The target was a bacterial DUF4258 domain-containing protein.

Target sequence: MSDKAEPLHTIRALIEQKRYRIRIHAVQHMIKEGFTEDDIVSVMQSGRILENYHEEARCLILGYVTTAASSPTPLHVLCDHSNKDAVDIVTPYIPQKPWWRTETKRGRIQ

Starting antibody Fv, with its heavy chain (HC) and light chain (LC) each numbered sequentially: VH: EVKLEESGGGLVQPGGSMKLSCAASGFIENLPFMDWVRQSPEKGLEWVAEILAAQYGYATNYAESVKGRFTISRDDSRSVVYLQMNNLKPEDTGIYYCTGAQFFYWGQGTTLTVSS VL: DIVLTQSPASLAVSLGQRATISCRASESSSSSSYVTVNWFQQKAGQPPKFLIYANSRLASGVPARFSGSGSGTDFSLIIHPVEEDDTAVYFCQQNSYLPPTFGGGTKLEIK

A model of the two together, with the target as the first chain:
């Protein structure tokens, strides 16, 4: 399997054992953007690596979560897996939607 | 609330080519993943290909059974996803579904039959 | 590739009772990997419909009589109470590792 698959196996083993840490920057995103720790865990368990930063032992994971608005919402989670005892959740965030650029000066809704 | 509609299926001989289209009623640039999944009585549901959005460089992945023969592409300005299928084999026969947002949205499917 | 094996292949359940559908994950050539499963419902002549993701989380609009459980390699979809509208084929699916794979399906009939 590729290098992307190998980090996921280790990360998911730790997540299943509840061995992860939510950094303060991550908590700030959760409050501001309205997603929960359970949403982050869901993405870590079922998401797909978009970028693997081998030298930093970090990867960016993409998954989808359901919100009260009933539409699937993409969530990015930057994690640090350099510590073999726990995964650090560095920066979770909702990626910027390309479509909202269509709500510009021509009267579109943001 | 994205609606997906596939077209382009039909009857084709082994070794032939076919191009499927998937038209979306919304802006597919908001969908980081777009996929094709096929269904047949013999193999059930089988993932075929995926393509990521422009912000991820339009990266693609293919099932081993179609690699080198099929090409997935997307035109975000037209909200369409394509599946170009070459060197078709009888085992490619099935209903082809376009899906989005990691399988949250599904079209109704278009049928491909590869037969002599 | 991760192989998903569903059981039973078909199931007949009385109206109002419990239906339990199992999904077991295995690696085709090596030891097991940690996966999560999604569950889909497919009624005759329709595409699959997303029911449950991440083992147990209901998709928006799915009634609470559907539930999912399990972890590691053994997973279940539970429908209780079963209603006539639940006649369908149910598929488990994993998207934890490429390629995404589906179970063979379980046909649920209401007696």
């Amino acid at each position: 399997m590729s290098d992307k698959a190998e980090p996921l196996h280790t990360i998911r083993a730790l997540i299943e054992q509840k061995r992860y840490r939510i950094r303060i920057h991550a908590v700030q995103h959760m409050i501001k953007e309205g997603f929960t720790e359970d949403d982050i865990v869901s993405v870590m368990q079922s998401g797909r690596i978009l970028e693997n930063y081998h030298e930093e032992a970090r990867c960016l994971i993409l998954g989808y979560v359901t919100t009260a608005a009933s539409s699937p919402t993409p969530l990015h989670v930057l994690c640090d897996h350099s510590n073999k005892d726990a995964v650090d959740i560095v920066t979770p965030y909702i990626p910027q939607k390309p479509w909202w650029r269509t709500e510009t000066k021509r009267g579109r809704i943001q | 609330e994205v609606k997906l509609e596939e077209s382009g299926g039909g009857l084709v001989q082994p070794g032939g080519s076919m191009k499927l289209s998937c038209a979306a009623s919304g802006f597919i640039e908001n969908l980081p993943f777009m996929d094709w999944v096929r269904q047949s009585p013999e193999k059930g549901l089988e993932w075929v290909a995926e393509i990521l959005a422009a912000q991820y460089g339009y990266a693609t992945n293919y099932a081993e059974s179609v690699k080198g023969r099929f090409t997935i592409s997307r035109d975000d300005s037209r909200s369409v996803v394509y599946l170009q299928m070459n060197n078709l084999k009888p085992e490619d026969t099935g209903i082809y579904y376009c899906t989005g947002a990691q399988f949250f949205y599904w079209g109704q499917g278009t049928t491909l039959t590869v037969s002599s | 590739d991760i192989v998903l094996t569903q059981s039973p292949a078909s199931l007949a359940v009385s109206l109002g009772q419990r239906a339990t559908i199992s999904c077991r994950a295995s690696e085709s050539s090596s030891s097991s990997s940690y996966v999560t499963v999604n569950w889909f419902q497919q009624k005759a002549g329709q595409p699959p419909k997303f029911l449950i993701y991440a083992n147990s989380r209901l998709a928006s609009g799915v009634p609470a009589r559907f539930s999912g459980s399990g972890s590691g390699t053994d997973f279940s979809l539970i429908i209780h109470p079963v209603e006539e509208d639940d006649t369908a084929v149910y598929f488990c699916q994993q998207n934890s590792y490429l390629p995404p794979t589906f179970g063979g399906g379980t046909k649920l009939e209401i007696k």

Every structure and binding outcome described here was predicted by computation rather than measured.

## Candidate 1: HC position 105

HC Y105L left predicted binding unchanged. In CDR-H3, HC Tyr105 had rested against Pro72 in a target loop, and leucine did the same, suggesting that this contact needed a nonpolar surface but not an aromatic ring. The starting sequence remained the working design.

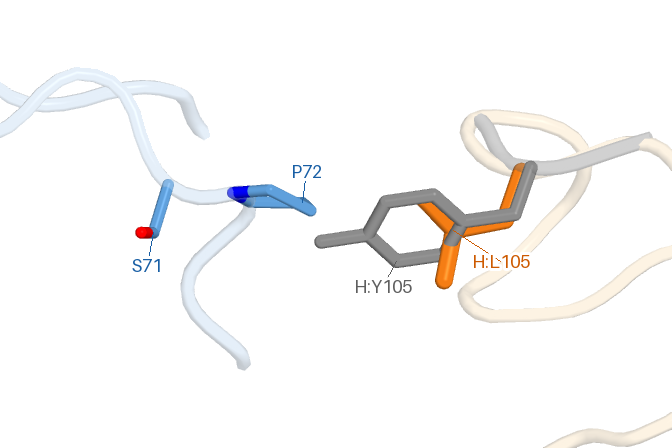
HC Y105L near target Ser71 and Pro72, with the old side chain in gray, the new one in orange and target residues in blue. Each close-up shows one of several predicted models, with close polar atoms joined by dashes; only those that persist from model to model count as bonds in the text.

## Candidate 2: HC position 33

With HC F33W, predicted binding was also unchanged. HC Phe33, in CDR-H1, had lain against Arg48 and Leu62 on the target's strands. Tryptophan kept both and reached Tyr64, but the pose shifted and HC Pro32 lost contact with Leu62. The larger ring apparently rearranged the interface for no net gain, and it was not kept.

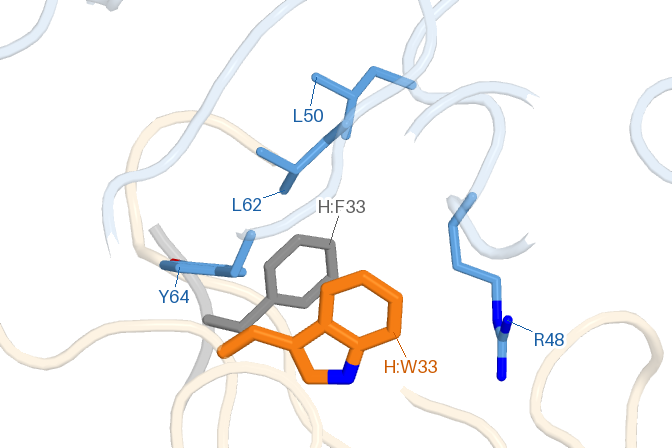
HC F33W with target Arg48, Leu50, Leu62 and Tyr64.

## Candidate 3: HC position 32

HC P32L improved predicted binding. The CDR-H1 proline had packed against target Leu62 and Tyr64. Leucine packed against Leu62 and Pro74, and its backbone formed a hydrogen bond to Tyr64. The backbone of HC Asn30 also bonded to Tyr64, while HC Glu29 gained a salt bridge to target Lys97.

Proline restricts the backbone and has no amide hydrogen to donate, so replacing it may have let the loop settle more closely while preserving a hydrophobic contact. This became the working design.

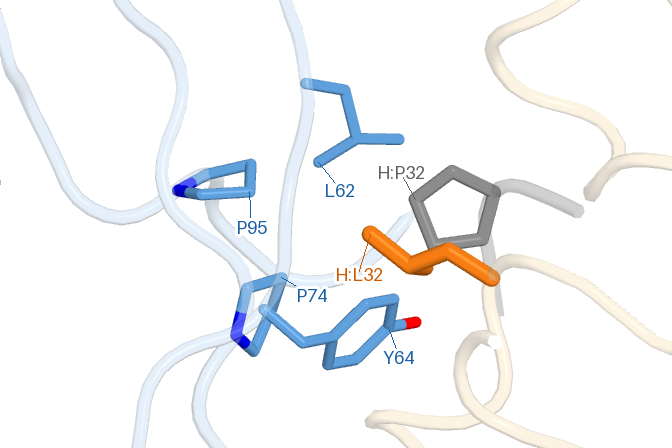
HC P32L with target Leu62, Tyr64, Pro74 and Pro95.

## Candidate 4: LC position 95

LC N95Q scored level with the working design. In CDR-L3, LC Asn95 had formed a hydrogen bond to target Arg48, whereas the longer glutamine only brushed Ser46. Next door, LC Ser96 gained a bond to the backbone of target Gln45, which may have offset the loss. The edit was set aside.

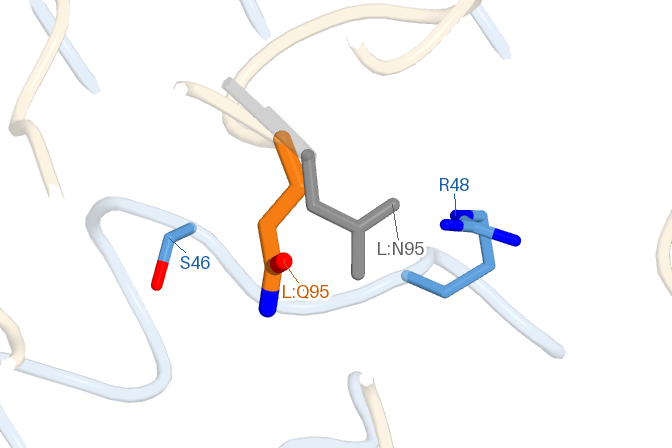
LC N95Q with target Ser46 and Arg48.

## Candidate 5: LC position 57

LC R57E sharply reduced predicted binding. From CDR-L2, LC Arg57 had reached a target helix, forming a salt bridge with Asp39, bonding to the backbone of Asp38 and packing against Asp38 and Ser42. Glutamate made no lasting contact. Reversing the charge beside these aspartates probably replaced attraction with repulsion, and the arginine stayed.

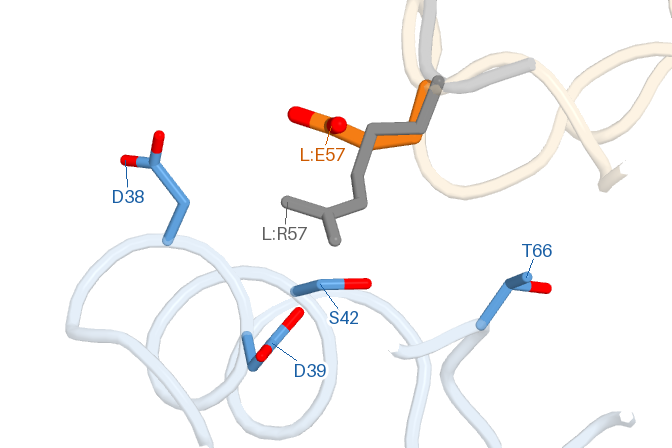
LC R57E with target Asp38, Asp39, Ser42 and Thr66.

## Candidate 6: HC 102, LC 54 and LC 97

HC Q102Y + LC A54P + LC Y97F scored below the working design. HC Tyr102 kept the glutamine's contact with target Tyr64 and added packing and a hydrogen bond to Arg48. LC Phe97 extended the tyrosine's contact with target Leu8 to His9 and Arg12, while LC Pro54, like the alanine, only grazed the target.

Elsewhere, HC Phe104 lost its packing against target Tyr64 and Thr66. Local gains may have come at their neighbors' expense, but no single edit could be blamed, and all were dropped.

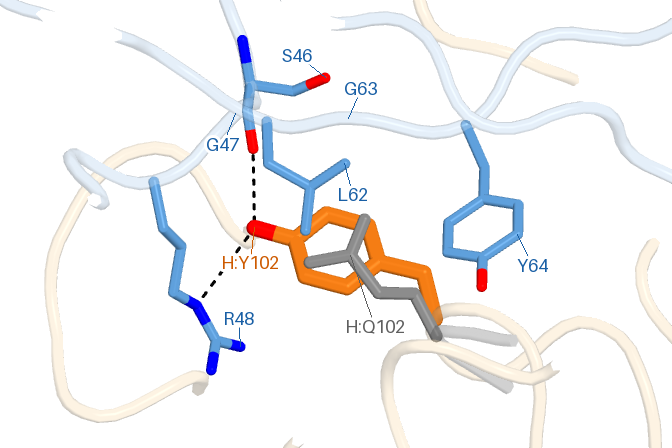
HC Q102Y with target Ser46, Gly47, Arg48, Leu62, Gly63 and Tyr64.

## Candidate 7: LC position 98

Predicted binding was reduced by LC L98W. The CDR-L3 leucine had packed against target Arg48, but tryptophan made only glancing contact with Arg48 and Met1. The pose shifted, and LC Tyr34 lost contact with target His9 and Arg12. The ring was probably too bulky for this spot, and leucine was retained.

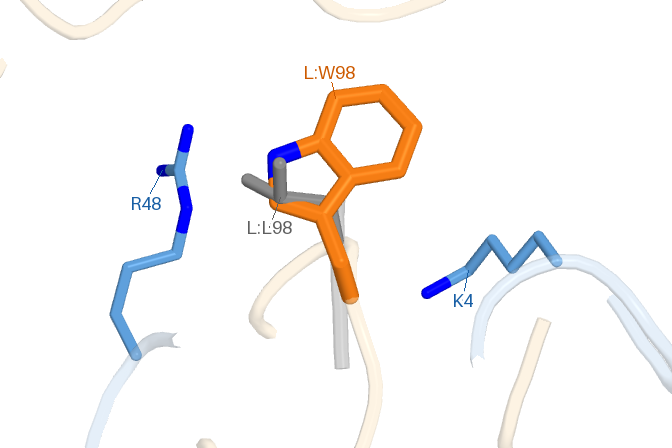
LC L98W with target Lys4 and Arg48.

## Candidate 8: HC position 56

HC Y56E scored far below the working design. In CDR-H2, HC Tyr56 had covered target Leu50, Leu62 and His76 and formed a hydrogen bond to His76. With glutamate, the complex could not be modelled reliably, so its contacts were unknown. A charged group was likely a poor substitute for a ring on this largely hydrophobic patch, and the edit was discarded.

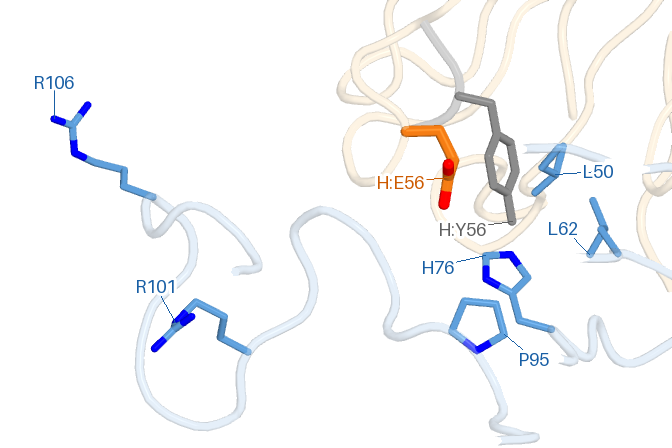
HC Y56E with target Leu50, Leu62, His76, Pro95, Arg101 and Arg106.

## Candidate 9: HC position 104

HC F104W improved predicted binding. In CDR-H3, phenylalanine had packed against target Tyr64, Thr66 and Pro72, and tryptophan kept Tyr64 and Pro72. The salt bridge from HC Glu29 to target Lys97 disappeared, as did hydrogen bonds from LC Tyr53 and LC Ser60.

The contacts alone did not explain the gain, although the broader ring may have covered the tyrosine and proline more fully. The edit joined the working design.

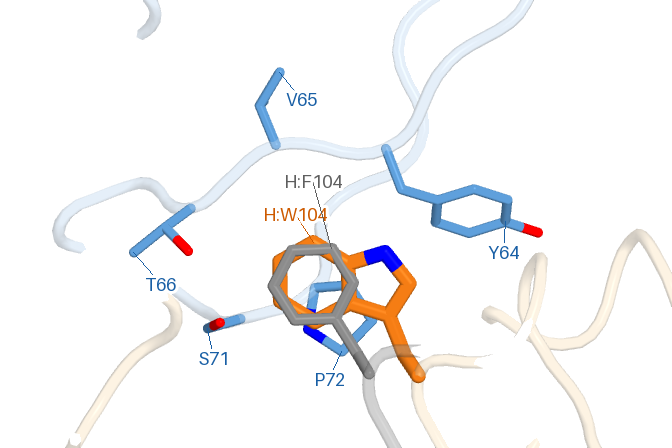
HC F104W with target Tyr64, Val65, Thr66, Ser71 and Pro72.

## Candidate 10: HC 28, 33 and 58

HC I28T + F33L + Y58S scored above the working design. HC Thr28 gave up the isoleucine's contact with target Trp100. HC Leu33 only skimmed target Arg48 and Tyr64, where phenylalanine had packed against Arg48 and Leu62. Neither residue at HC position 58 made steady contact.

The new contacts appeared elsewhere: HC Leu52 packed against target Leu50, HC Gln102 bonded to the backbone of Tyr64, and LC Arg57 bonded to Ser42. Smaller side chains may have let the surrounding loops fit better, though no individual edit could be credited. All three were carried forward.

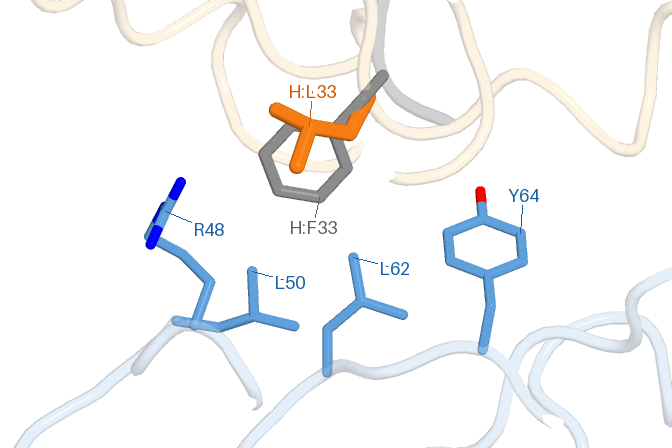
HC F33L with target Arg48, Leu50, Leu62 and Tyr64.

## Candidate 11: HC position 52

HC L52D greatly reduced predicted binding. The CDR-H2 leucine had rested on target Leu50, and the aspartate version gave no dependable model of the complex. Aspartate carries its charge close to the backbone and offers little nonpolar surface, which probably suited this site badly. The working design kept its leucine.

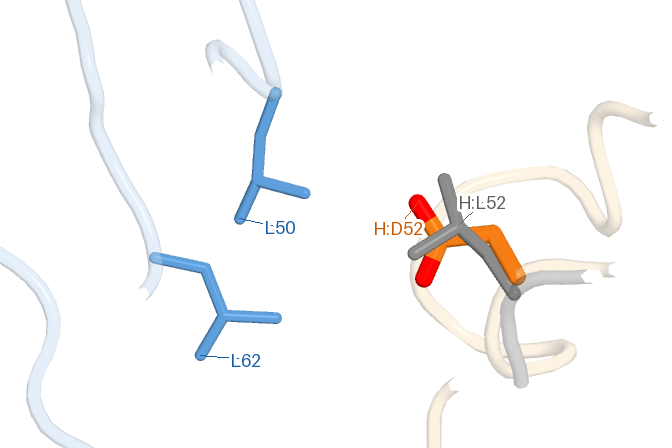
HC L52D, laid onto the earlier design's pose, with target Leu50 and Leu62.

## Candidate 12: LC 53, 98 and 100

LC Y53S + L98E + P100Q fell far below the working design in predicted binding. The framework residue LC Tyr53 had packed against target Val65 and Thr66 and bonded to the Thr66 backbone, and serine lost all of this. LC Glu98 lost the leucine's packing against Arg48 and formed no salt bridge in its place.

LC Gln100 packed against and bonded to target Arg48, which the proline had only grazed. The lost packing plausibly outweighed this gain, but the edits could not be separated, and none was kept.

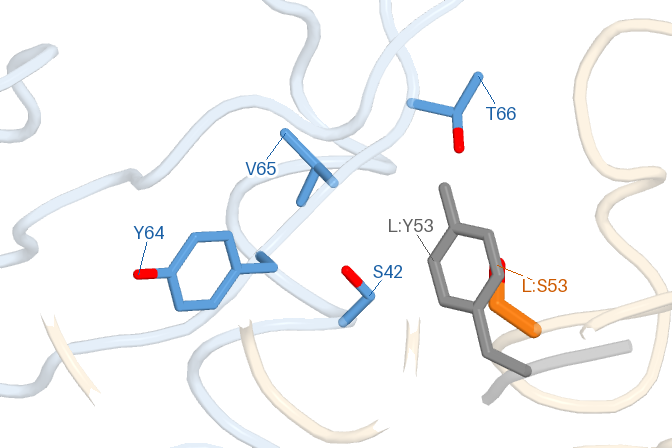
LC Y53S with target Ser42, Tyr64, Val65 and Thr66.

## Candidate 13: LC 33, 60 and 95

LC S33M + S60N + N95H left predicted binding unchanged. LC position 33 stayed clear of the target. LC Asn60 preserved the serine's packing and backbone bond at target Ser70 and added a bond to the Ala69 backbone. LC His95 traded the asparagine's bond to Arg48 for packing against Ser46. As with glutamine earlier, that bond seemed dispensable. The working design stood.

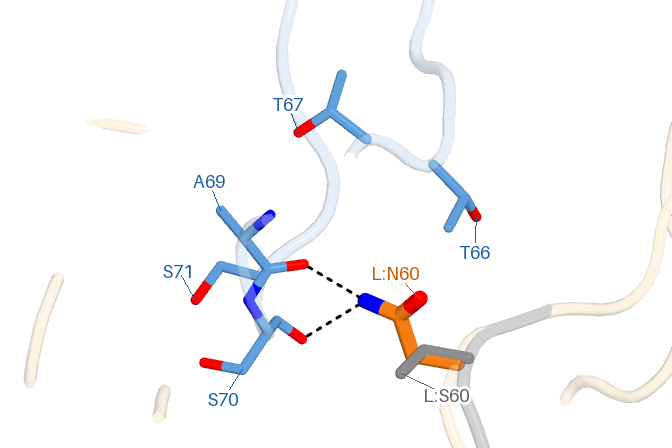
LC S60N with target Thr66, Thr67, Ala69, Ser70 and Ser71.

## Candidate 14: LC position 34

With LC Y34D, predicted binding was reduced. In CDR-L1, LC Tyr34 had lain along a target helix, spanning His9, Arg12, Ala13 and Glu16. Aspartate bonded to His9 and touched Arg12, but no longer reached Ala13 or Glu16. Broad coverage apparently mattered more than the new hydrogen bond, so tyrosine stayed.

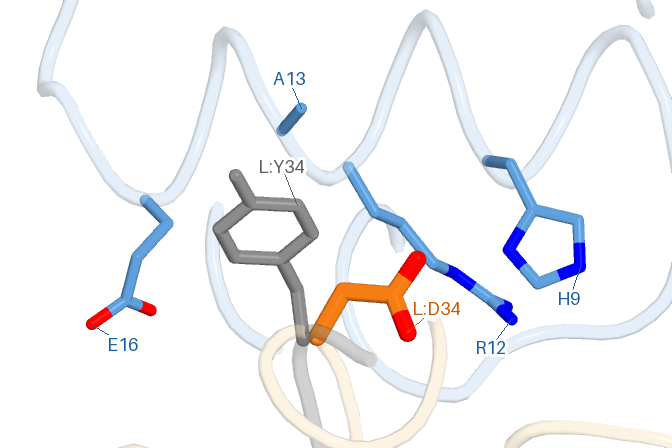
LC Y34D with target His9, Arg12, Ala13 and Glu16.

## Candidate 15: HC 31, LC 33 and LC 53

HC L31V + LC S33N + LC Y53F scored about the same as the working design. HC Val31 brushed target Tyr64 as leucine had, and LC position 33 again made no steady contact. LC Phe53 still packed against target Thr66, but lost Val65 and the hydrogen bond to the Thr66 backbone.

Set beside the serine in candidate 12, this hinted that the ring mattered more than its hydroxyl, though both candidates carried other edits. Nothing was adopted.

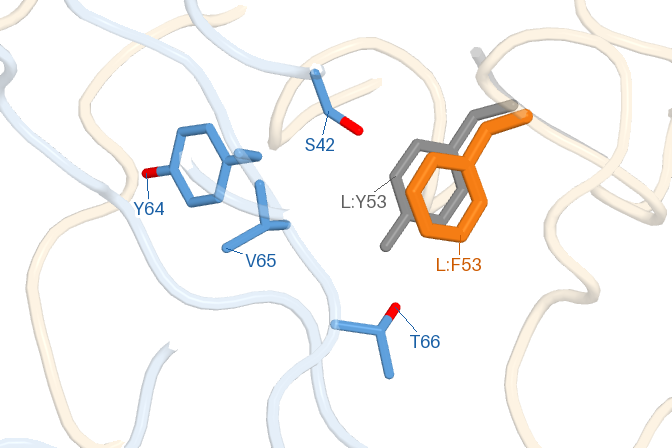
LC Y53F with target Ser42, Tyr64, Val65 and Thr66.

## Candidate 16: HC position 52

Predicted binding was unchanged with HC L52K. Lysine packed against target Leu50, just as leucine had. Unlike aspartate, it has a long hydrocarbon stem that could supply this contact while holding its charge farther away, although the sign of the charge may also have mattered. The edit was not taken up.

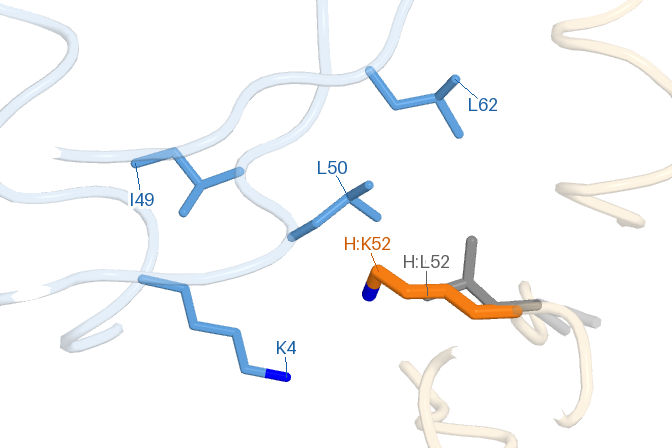
HC L52K with target Lys4, Ile49, Leu50 and Leu62.

## Candidate 17: LC position 60

LC S60N on its own scored level with the working design. The CDR-L2 serine had touched target Ser70 and bonded to its backbone, whereas asparagine packed against Ser71 without the bonds seen in candidate 13. This loop contact appeared adaptable, and serine remained.

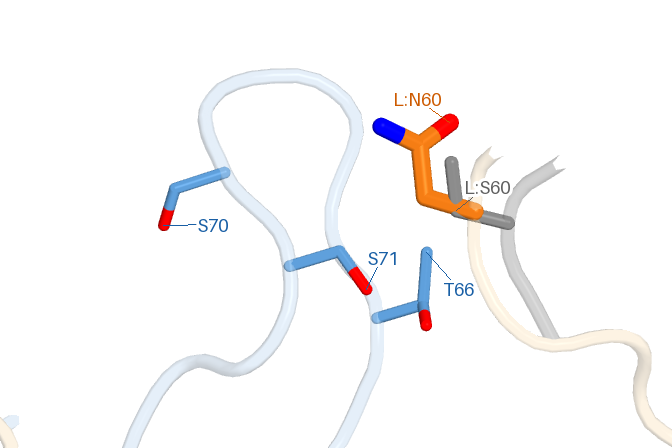
LC S60N with target Thr66, Ser70 and Ser71.

## Candidate 18: HC position 30

HC N30P left predicted binding unchanged. In CDR-H1, HC Asn30 had bonded to target Tyr64 through its own backbone, and also to the backbone of Pro72. Proline made no lasting contact, but HC Leu32 gained packing against Tyr64 and HC Tyr56 against Leu62, perhaps compensating. The edit was not kept.

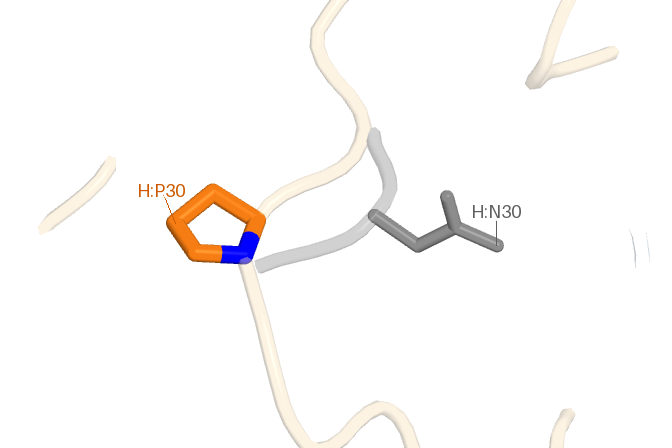
HC N30P, with the old binder laid onto the new pose and no target residue close enough to be drawn.

## The resulting design

The best design overall was candidate 10, carrying HC I28T + P32L + F33L + Y58S + F104W. Its predicted binding was far better than that of the starting antibody, and its interface was modelled with confidence.

Final sequence: VH: EVKLEESGGGLVQPGGSMKLSCAASGFTENLLLMDWVRQSPEKGLEWVAEILAAQYGSATNYAESVKGRFTISRDDSRSVVYLQMNNLKPEDTGIYYCTGAQFWYWGQGTTLTVSS VL: DIVLTQSPASLAVSLGQRATISCRASESSSSSSYVTVNWFQQKAGQPPKFLIYANSRLASGVPARFSGSGSGTDFSLIIHPVEEDDTAVYFCQQNSYLPPTFGGGTKLEIK

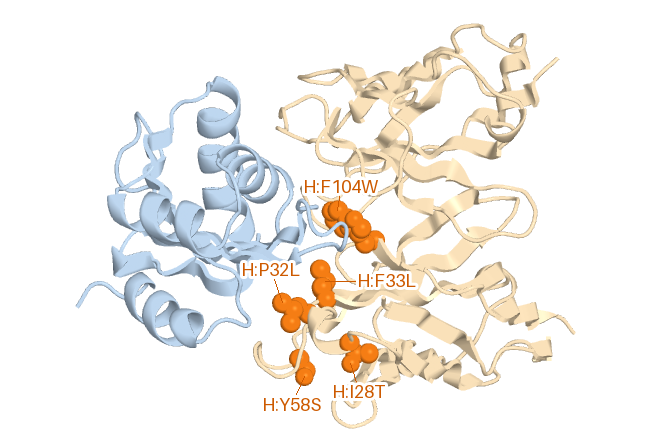
The whole final complex, with the target in pale blue, the binder in pale orange and side chains that differ from the start as orange spheres.

## What the target wanted

The predictions favored hydrophobic and aromatic coverage of the target's strands and adjoining loop. That meant leucine rather than proline at HC 32 against target Leu62 and Pro74, tryptophan at HC 104 against Tyr64 and Pro72, and tyrosine at HC 56 over Leu50 and His76. HC 52 suited a side chain with enough hydrocarbon to rest on Leu50.

On the light chain, they favored arginine at LC 57 facing target Asp38 and Asp39, tyrosine at LC 34 along the helix from His9 to Glu16, leucine at LC 98 against Arg48 and, less certainly, an aromatic ring at LC 53 beside Thr66. The salt bridge from HC Glu50 to target Arg48 was present at both start and finish, but was never tested. HC 30 and 105 and LC 60 and 95 tolerated the replacements tried.

The predictions argued against acidic residues at HC 52, HC 56, LC 34 and LC 57, and against tryptophan's bulk at LC 98. They generally favored preserving broad packing and the charge match at the acidic helix over adding an isolated hydrogen bond.